The target is a thioesterase from an unclassified Mesorhizobium.

Target sequence: MDATRRFATMVTDDLIDGYGHMNMAHYLGAFSRAADVRLDDAIRLGPDGSIVSGLVTAEARVAYKKEAMRGDDLLLTTWIADLDEKRVHVAQTMVRGDGALLSTAEQLLLNFSLLSRRVEPFLPGVMAELGRLAEVDSGTFDPGLVSRRMGIRRMV

Starting nanobody, numbered sequentially along the chain: EVQLVESGGGLVQPGGSLRLSCVGSGRLDSSFPLGWYRQAPGQEPEFLARILRSGRATYADSVKGRFTISRDLAKSTVYLQMDYLKPEDTAVYYCNAFSFRSMEEAWGQGTQVTVSS

Backbone model:
Amino acid sequence: MDATRRFATMVTDDLIDGYGHMNMAHYLGAFSRAADVRLDDAIRLGPDGSIVSGLVTAEARVAYKKEAMRGDDLLLTTWIADLDEKRVHVAQTMVRGDGALLSTAEQLLLNFSLLSRRVEPFLPGVMAELGRLAEVDSGTFDPGLVSRRMGIRRMV
Amino acid sequence: EVQLVESGGGLVQPGGSLRLSCVGSGRLDSSFPLGWYRQAPGQEPEFLARILRSGRATYADSVKGRFTISRDLAKSTVYLQMDYLKPEDTAVYYCNAFSFRSMEEAWGQGTQVTVSS
Repeated sequence: MDATRRFATMVTDDLIDGYGHMNMAHYLGAFSRAADVRLDDAIRLGPDGSIVSGLVTAEARVAYKKEAMRGDDLLLTTWIADLDEKRVHVAQTMVRGDGALLSTAEQLLLNFSLLSRRVEPFLPGVMAELGRLAEVDSGTFDPGLVSRRMGIRRMV
Repeated sequence: EVQLVESGGGLVQPGGSLRLSCVGSGRLDSSFPLGWYRQAPGQEPEFLARILRSGRATYADSVKGRFTISRDLAKSTVYLQMDYLKPEDTAVYYCNAFSFRSMEEAWGQGTQVTVSS
């Protein structure tokens, strides 16, 4: 389970913009792939093996600290910062192979059903596993990775 | 882009075994759930198995206990081990990748499996 906290990738030529560095949109792409790795258990399959539901991004914040260049090795880390019955809030970092912090992100993800075309609660088994991962992540990441303006609001 | 190539099909006796491979062109990363389907002439395509990025697998009831899906992330390869083959397993076998985020789907060209004396 801890293996899904990390996602390794590399900056390839197709990610480079006209200024010679990784395009800002591709940072979010990498963060989205890393989140998918951490949250793979949220995918639900139908009896015919089709994917029936999964997580879609409702909000994202990316902070760009240093540029990523062609050929850089990247290690992304994803923590579950908060969770309710249908939403996940994640905090993320992107670190280069030399240890430099290149970027941070947070995302608010919603459990979306292709069958109903609506946001729906996680299945109980999925909710239990995500809750376990959230407990493992609690207190293990810099709380400054998440902003006060994003997250799961709870009435009362 | 993801390109998938199946191999390992062939002629096998009833009760025999085959292992199919699905290799992605270039480097497949761990972001795509991968699955196997089959289709016999005049039949609807049939789901067999899918493996998620975490390694969690789902099987159709028709092959559970006889077929095993696995993956080697370092080689960007997915395998389907097929044991106790029967004549009704005769079909073209396809590897499939699906991205939930983009709703994109990729299919291989298929590999023929024939189970016959």

Every structure and binding outcome described here is computed rather than measured.

## Trial 1: R56K

The binder's R56, in CDR2, forms a salt bridge with target D41. For the R56K variant, predicted affinity holds steady, and the starting design remains the incumbent. Lysine only grazes D41, which suggests that the exact bridge is dispensable, at least while the positive charge remains.

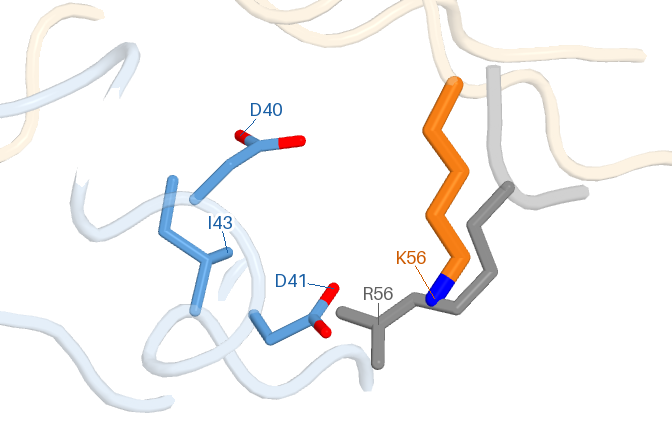
R56K beside target D40, D41 and I43, with the old side chain gray, the new one orange and target residues blue. The close-ups each come from a single predicted structure, whose polar contacts are dashed; a bond that most other predictions lack is treated as absent in the text.

## Trial 2: S30L and P33L

In CDR1, S30 skims target F7 and V37, while P33 rests on I51. With both swapped for leucine, predicted binding goes up, and this design becomes the incumbent. L30 packs against target F7, and L33 reaches both I43 and I51. Fuller hydrophobic contact is a plausible cause, although neither swap can be credited alone.

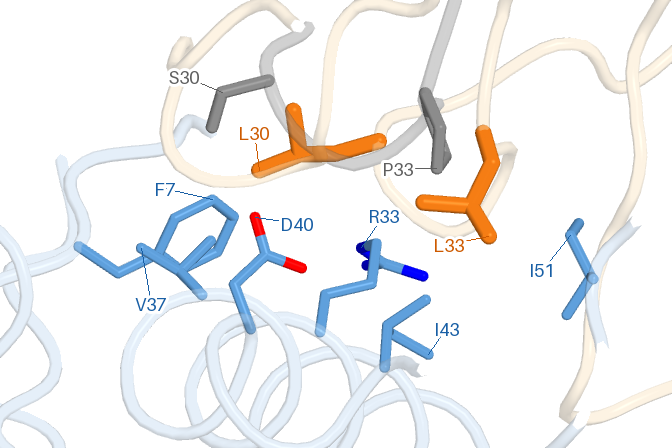
S30L and P33L with target F7, I43 and I51.

## Trial 3: S54N

S54, in CDR2, lies against target D40 and hydrogen-bonds to it, partly through the backbone. The prediction for S54N is no real change in binding, so the incumbent stays. Asparagine still touches D40 but bonds to D41 instead, apparently an even exchange.

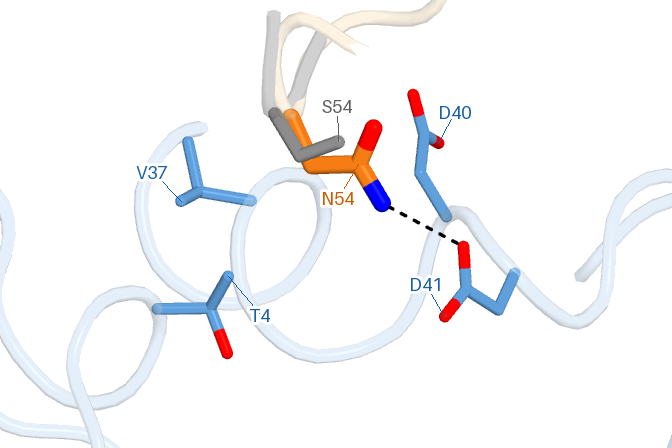
S54N beside target D40 and D41.

## Trial 4: R50N and F100L

R50, in CDR2, lies along target L45 and hydrogen-bonds to the G49 backbone. F100, in CDR3, covers target I51, S53, G54, V56 and L114. R50N with F100L is predicted to bind far more loosely than the incumbent. No reliable complex emerges, and this trial alone cannot say which smaller side chain is responsible.

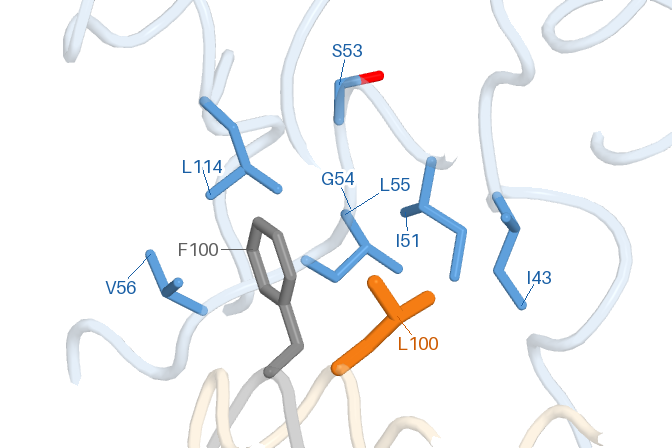
F100L near target I51, G54, V56 and L114.

## Trial 5: F100L

Here F100L is made alone, on the same largely hydrophobic patch. Computed affinity holds steady, and the swap is not kept. Leucine retains target I51, G54 and L114, which seems sufficient. This points to R50N as the main liability in the previous pair.

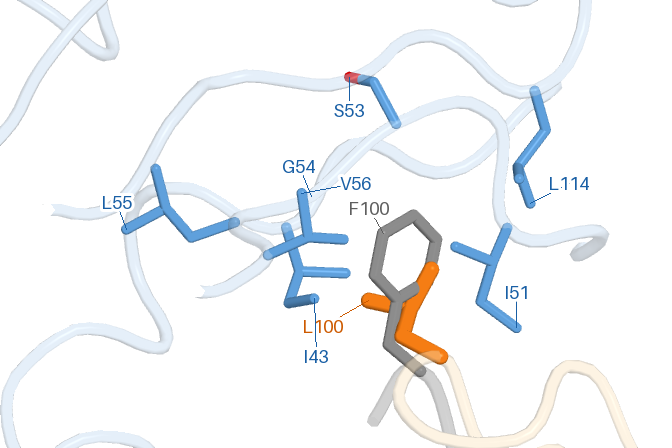
F100L with target I51, G54 and L114.

## Trial 6: S54N and R56I

These swaps replace the serine bonded to target D40 and the arginine paired with D41. When both are applied, modelled binding goes down, and the incumbent stands. N54 touches target T4 and bonds to D41, which I56 hardly reaches. Since S54N alone is neutral, losing the positive charge near this acidic stretch is the likelier cost.

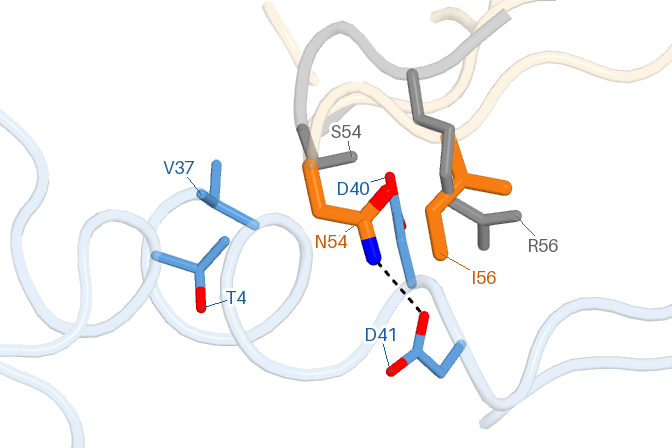
S54N and R56I near target T4, D40 and D41.

## Trial 7: R27G and L33R

In CDR1, R27 has no consistent target contact, whereas L33 sits against target I43 and I51. R27G with L33R is predicted to reduce binding and is set aside. The new arginine keeps I43, forms a salt bridge with D40 and bonds to the D36 backbone. However, it leaves I51, while binder L30 loses F7 and binder R53 loses D36. The new polar contacts may not repay these losses, though the glycine could also affect the loop.

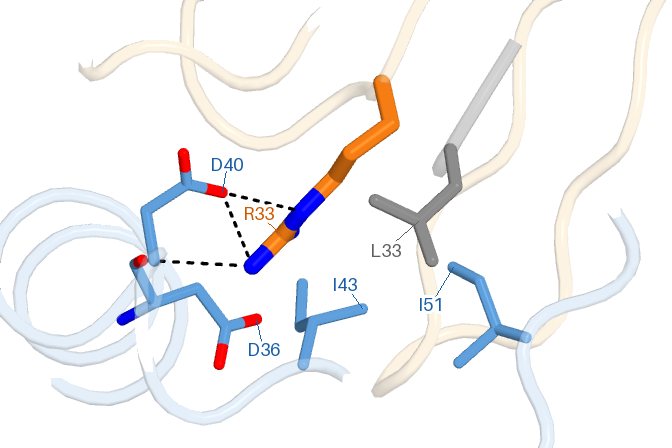
L33R among target D36, D40, I43 and I51.

## Trial 8: R53I and S54Y

R53, in CDR2, forms salt bridges with target D36 and D40 and touches I43. Both it and S54 also hydrogen-bond to D40 through their backbones. R53I with S54Y is expected to bind far more loosely than the incumbent, and yields no dependable pose. Two bulky, largely nonpolar side chains may fit poorly against this acidic helix.

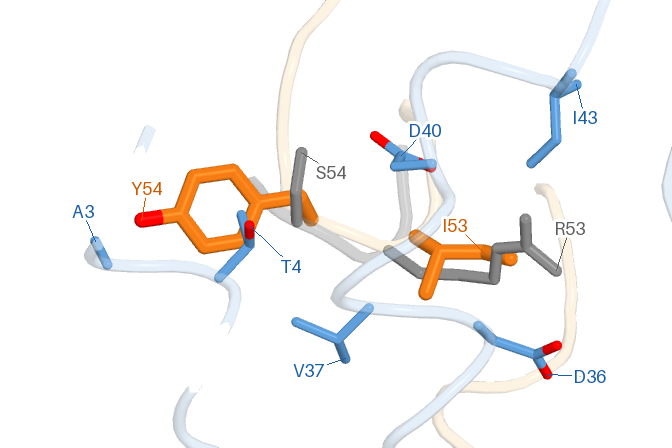
R53I and S54Y near target D36, V37 and D40.

## Trial 9: R50Q

This swap alone replaces the arginine that contacts target L45 and the G49 backbone. For R50Q, predicted affinity declines sharply, with no credible placement of the binder. Like asparagine, glutamine can donate hydrogen bonds but is shorter and uncharged, so this target loop probably needs arginine's reach or charge.

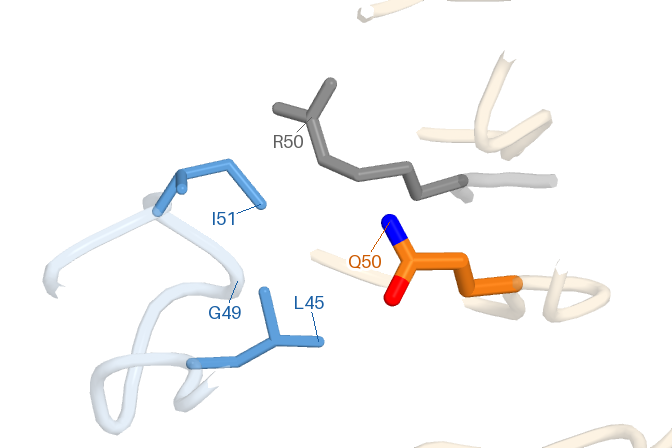
R50Q near target L45, G49 and I51.

## Trial 10: F98V

F98, in CDR3, packs against target I51 and L114. With valine in its place, predicted binding goes up, and F98V joins the two leucines in the incumbent. V98 keeps only I51, so the contacts do not explain the gain. A smaller side chain might let the loop settle more easily.

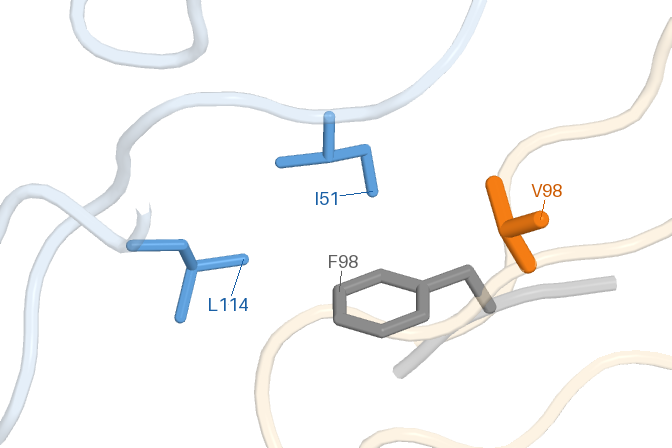
F98V beside target I51 and L114.

## Trial 11: R53E and R56F

The binder's R53 and R56 form salt bridges with target D40 and D41, respectively. R53E with R56F is predicted to reduce binding greatly, and no trustworthy complex results. The pair removes two positive charges and brings a carboxylate toward three aspartates, making repulsion a reasonable explanation.

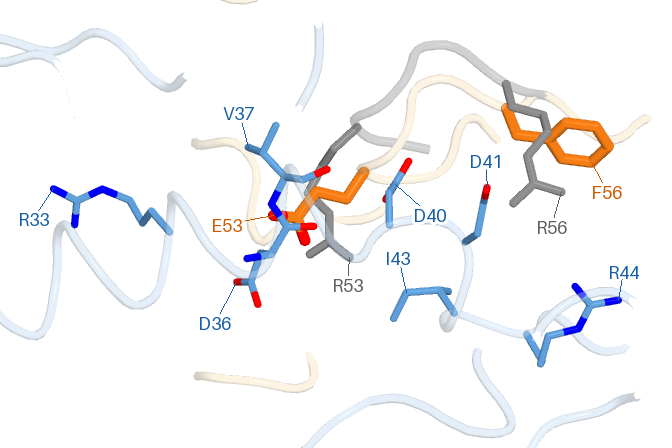
R53E and R56F, laid onto the earlier design's pose, near target D36, D40 and D41.

## Trial 12: F100L and R101D

In CDR3, F100 now spans the target patch from I51 to V56, plus F112 and L114, and R101 pairs with D36. F100L with R101D is predicted to bind more loosely than the incumbent. D101 finds a salt bridge with target R33, but L100 only brushes I51, and binder V98 loses it. Because F100L was tolerated earlier, the charge reversal may be what draws the loop away.

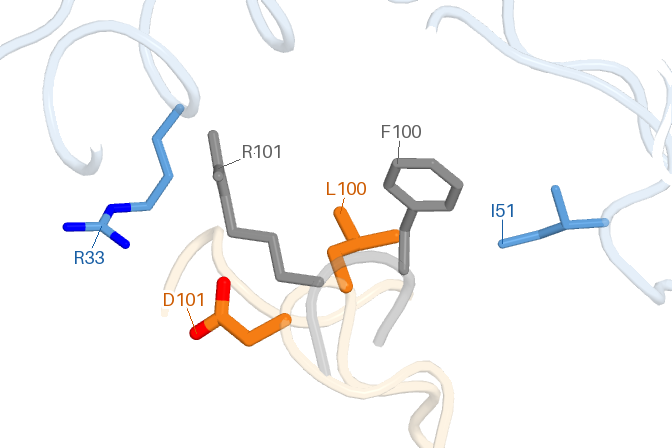
F100L and R101D near target R33 and I51, with the old binder laid onto the new pose.

## Trial 13: L52Y

L52, in CDR2, contacts target D40 and I43. For L52Y, computed affinity is essentially level, and leucine is retained. Tyrosine packs against D40 and L45 and bonds to the I43 backbone. These gains may be offset as binder L33 loses I51 and binder R53 loses its salt bridge to D40.

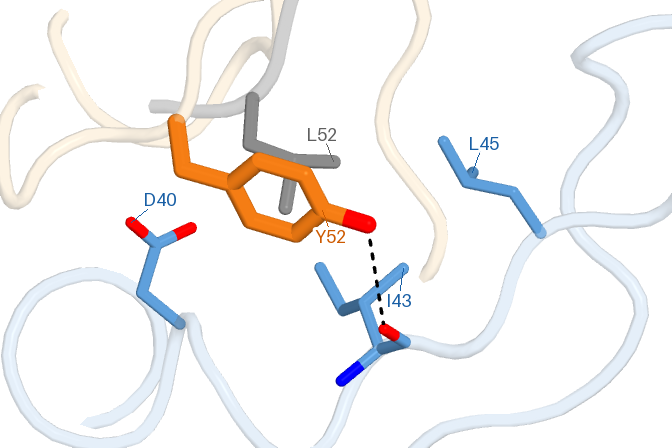
L52Y with target D40, I43 and L45.

## Trial 14: L33W and R53M

The binder's L33 rests on target I43 and I51, and its R53 engages D36 and D40. If L33W and R53M are applied, modelled binding drops steeply, leaving no well-defined pose. Tryptophan may crowd the isoleucines, or methionine may suit the aspartates poorly; the two effects cannot be separated.

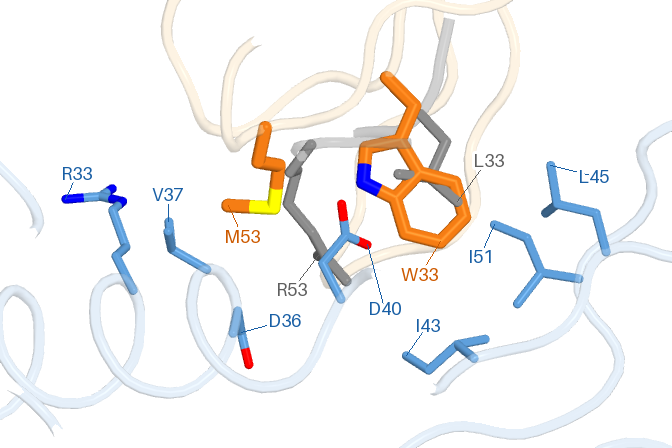
L33W and R53M near target D36, D40, I43 and I51.

## Trial 15: L33R and R56K

These swaps alter the leucine on target I43 and I51 and the arginine bridging to D41. The prediction is a large reduction in binding, with no reliable complex. R56K was neutral in the starting design, so suspicion falls on L33R, which again puts a charge on a hydrophobic contact.

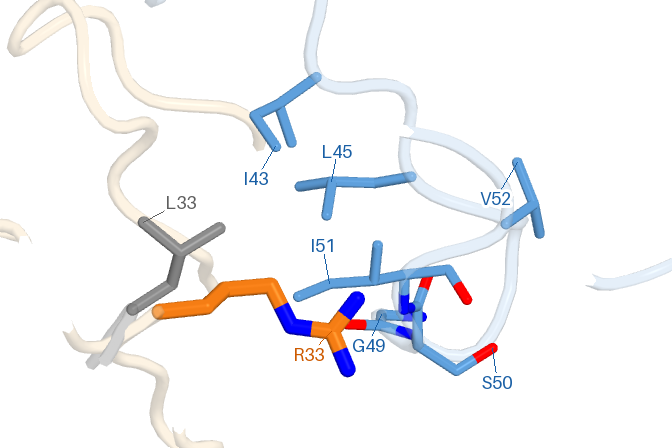
L33R, laid onto the earlier design's pose, near target I43, L45 and I51.

## Trial 16: L52S and R56P

L52 packs against target D40 and I43, and R56 pairs with D41. L52S with R56P is expected to bind more loosely than the incumbent and is not kept. Serine hydrogen-bonds to D40 but gives up the packing, while proline makes no lasting contact. Either loss could matter, as could proline's constraint on the backbone.

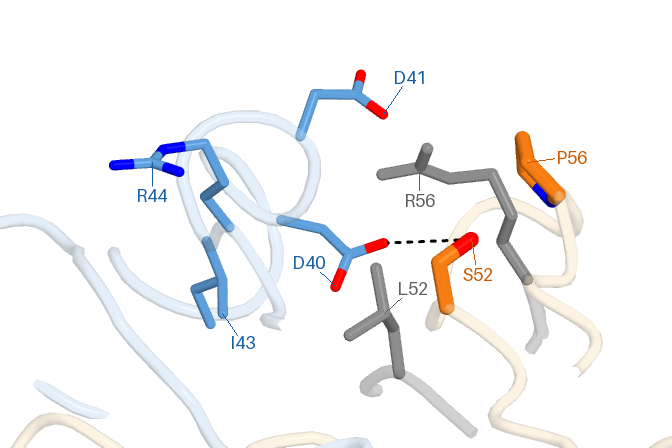
L52S and R56P near target D40, D41 and I43.

## Trial 17: R53H and S54A

The binder's R53 touches target D36 and forms a salt bridge with D40, to which S54 also hydrogen-bonds. With R53H and S54A together, predicted affinity improves greatly, and both enter the incumbent. H53 packs against D36 and V37, A54 lies against D40, and both keep their backbone bonds to D40. Elsewhere, binder S31 meets target R33 and framework Y37 meets D48, although binder R101 comes close to the like-charged R33. Compact side chains may seat the loop better, but neither swap is tested alone.

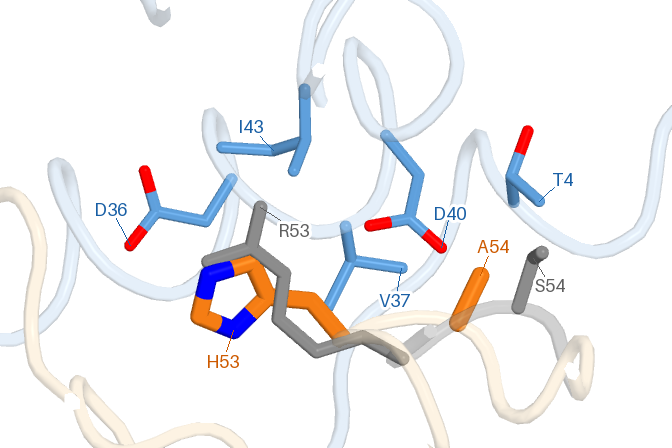
R53H and S54A with target D36, V37 and D40.

## The resulting design

The best design carries S30L, P33L, R53H, S54A and F98V. It is predicted to bind far better than the starting nanobody, with a confidently modelled interface.

Final sequence: EVQLVESGGGLVQPGGSLRLSCVGSGRLDLSFLLGWYRQAPGQEPEFLARILHAGRATYADSVKGRFTISRDLAKSTVYLQMDYLKPEDTAVYYCNAVSFRSMEEAWGQGTQVTVSS

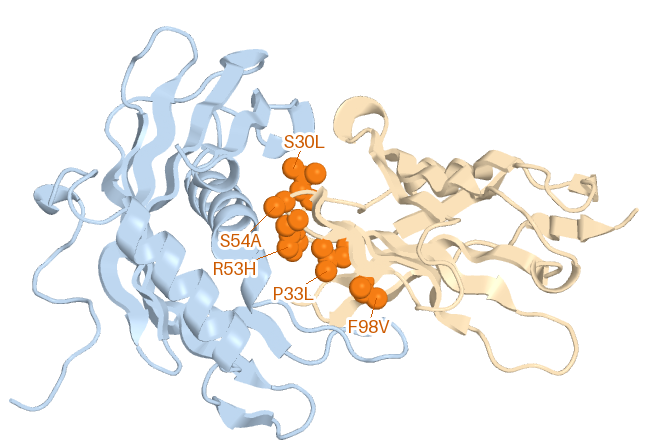
The final complex, with the target pale blue, the binder pale orange and the changed side chains as orange spheres.

## What the predictions favor

At the target loop from L45 to G49, the predictions favor arginine at binder position 50, the clearest single requirement, with framework Y37 and F47 alongside. Against target F7 and the patch around I51 and L114, they favor hydrophobic side chains: leucines at binder positions 30 and 33, valine at 98, and phenylalanine at 100, where leucine can be tolerated.

Along the acidic helix bearing target D36, D40 and D41, the preferred arrangement is histidine at binder position 53 and alanine at 54, both bonding through the backbone. Leucine or tyrosine serves at 52, and positive charges appear useful at 56 and 101.

The predictions argue against shorter, neutral amides at binder position 50. On the weaker evidence of paired swaps, they also disfavor arginine or tryptophan at 33, acidic residues at 53 or 101, large nonpolar residues at 53 and 54, and an uncharged residue at 56.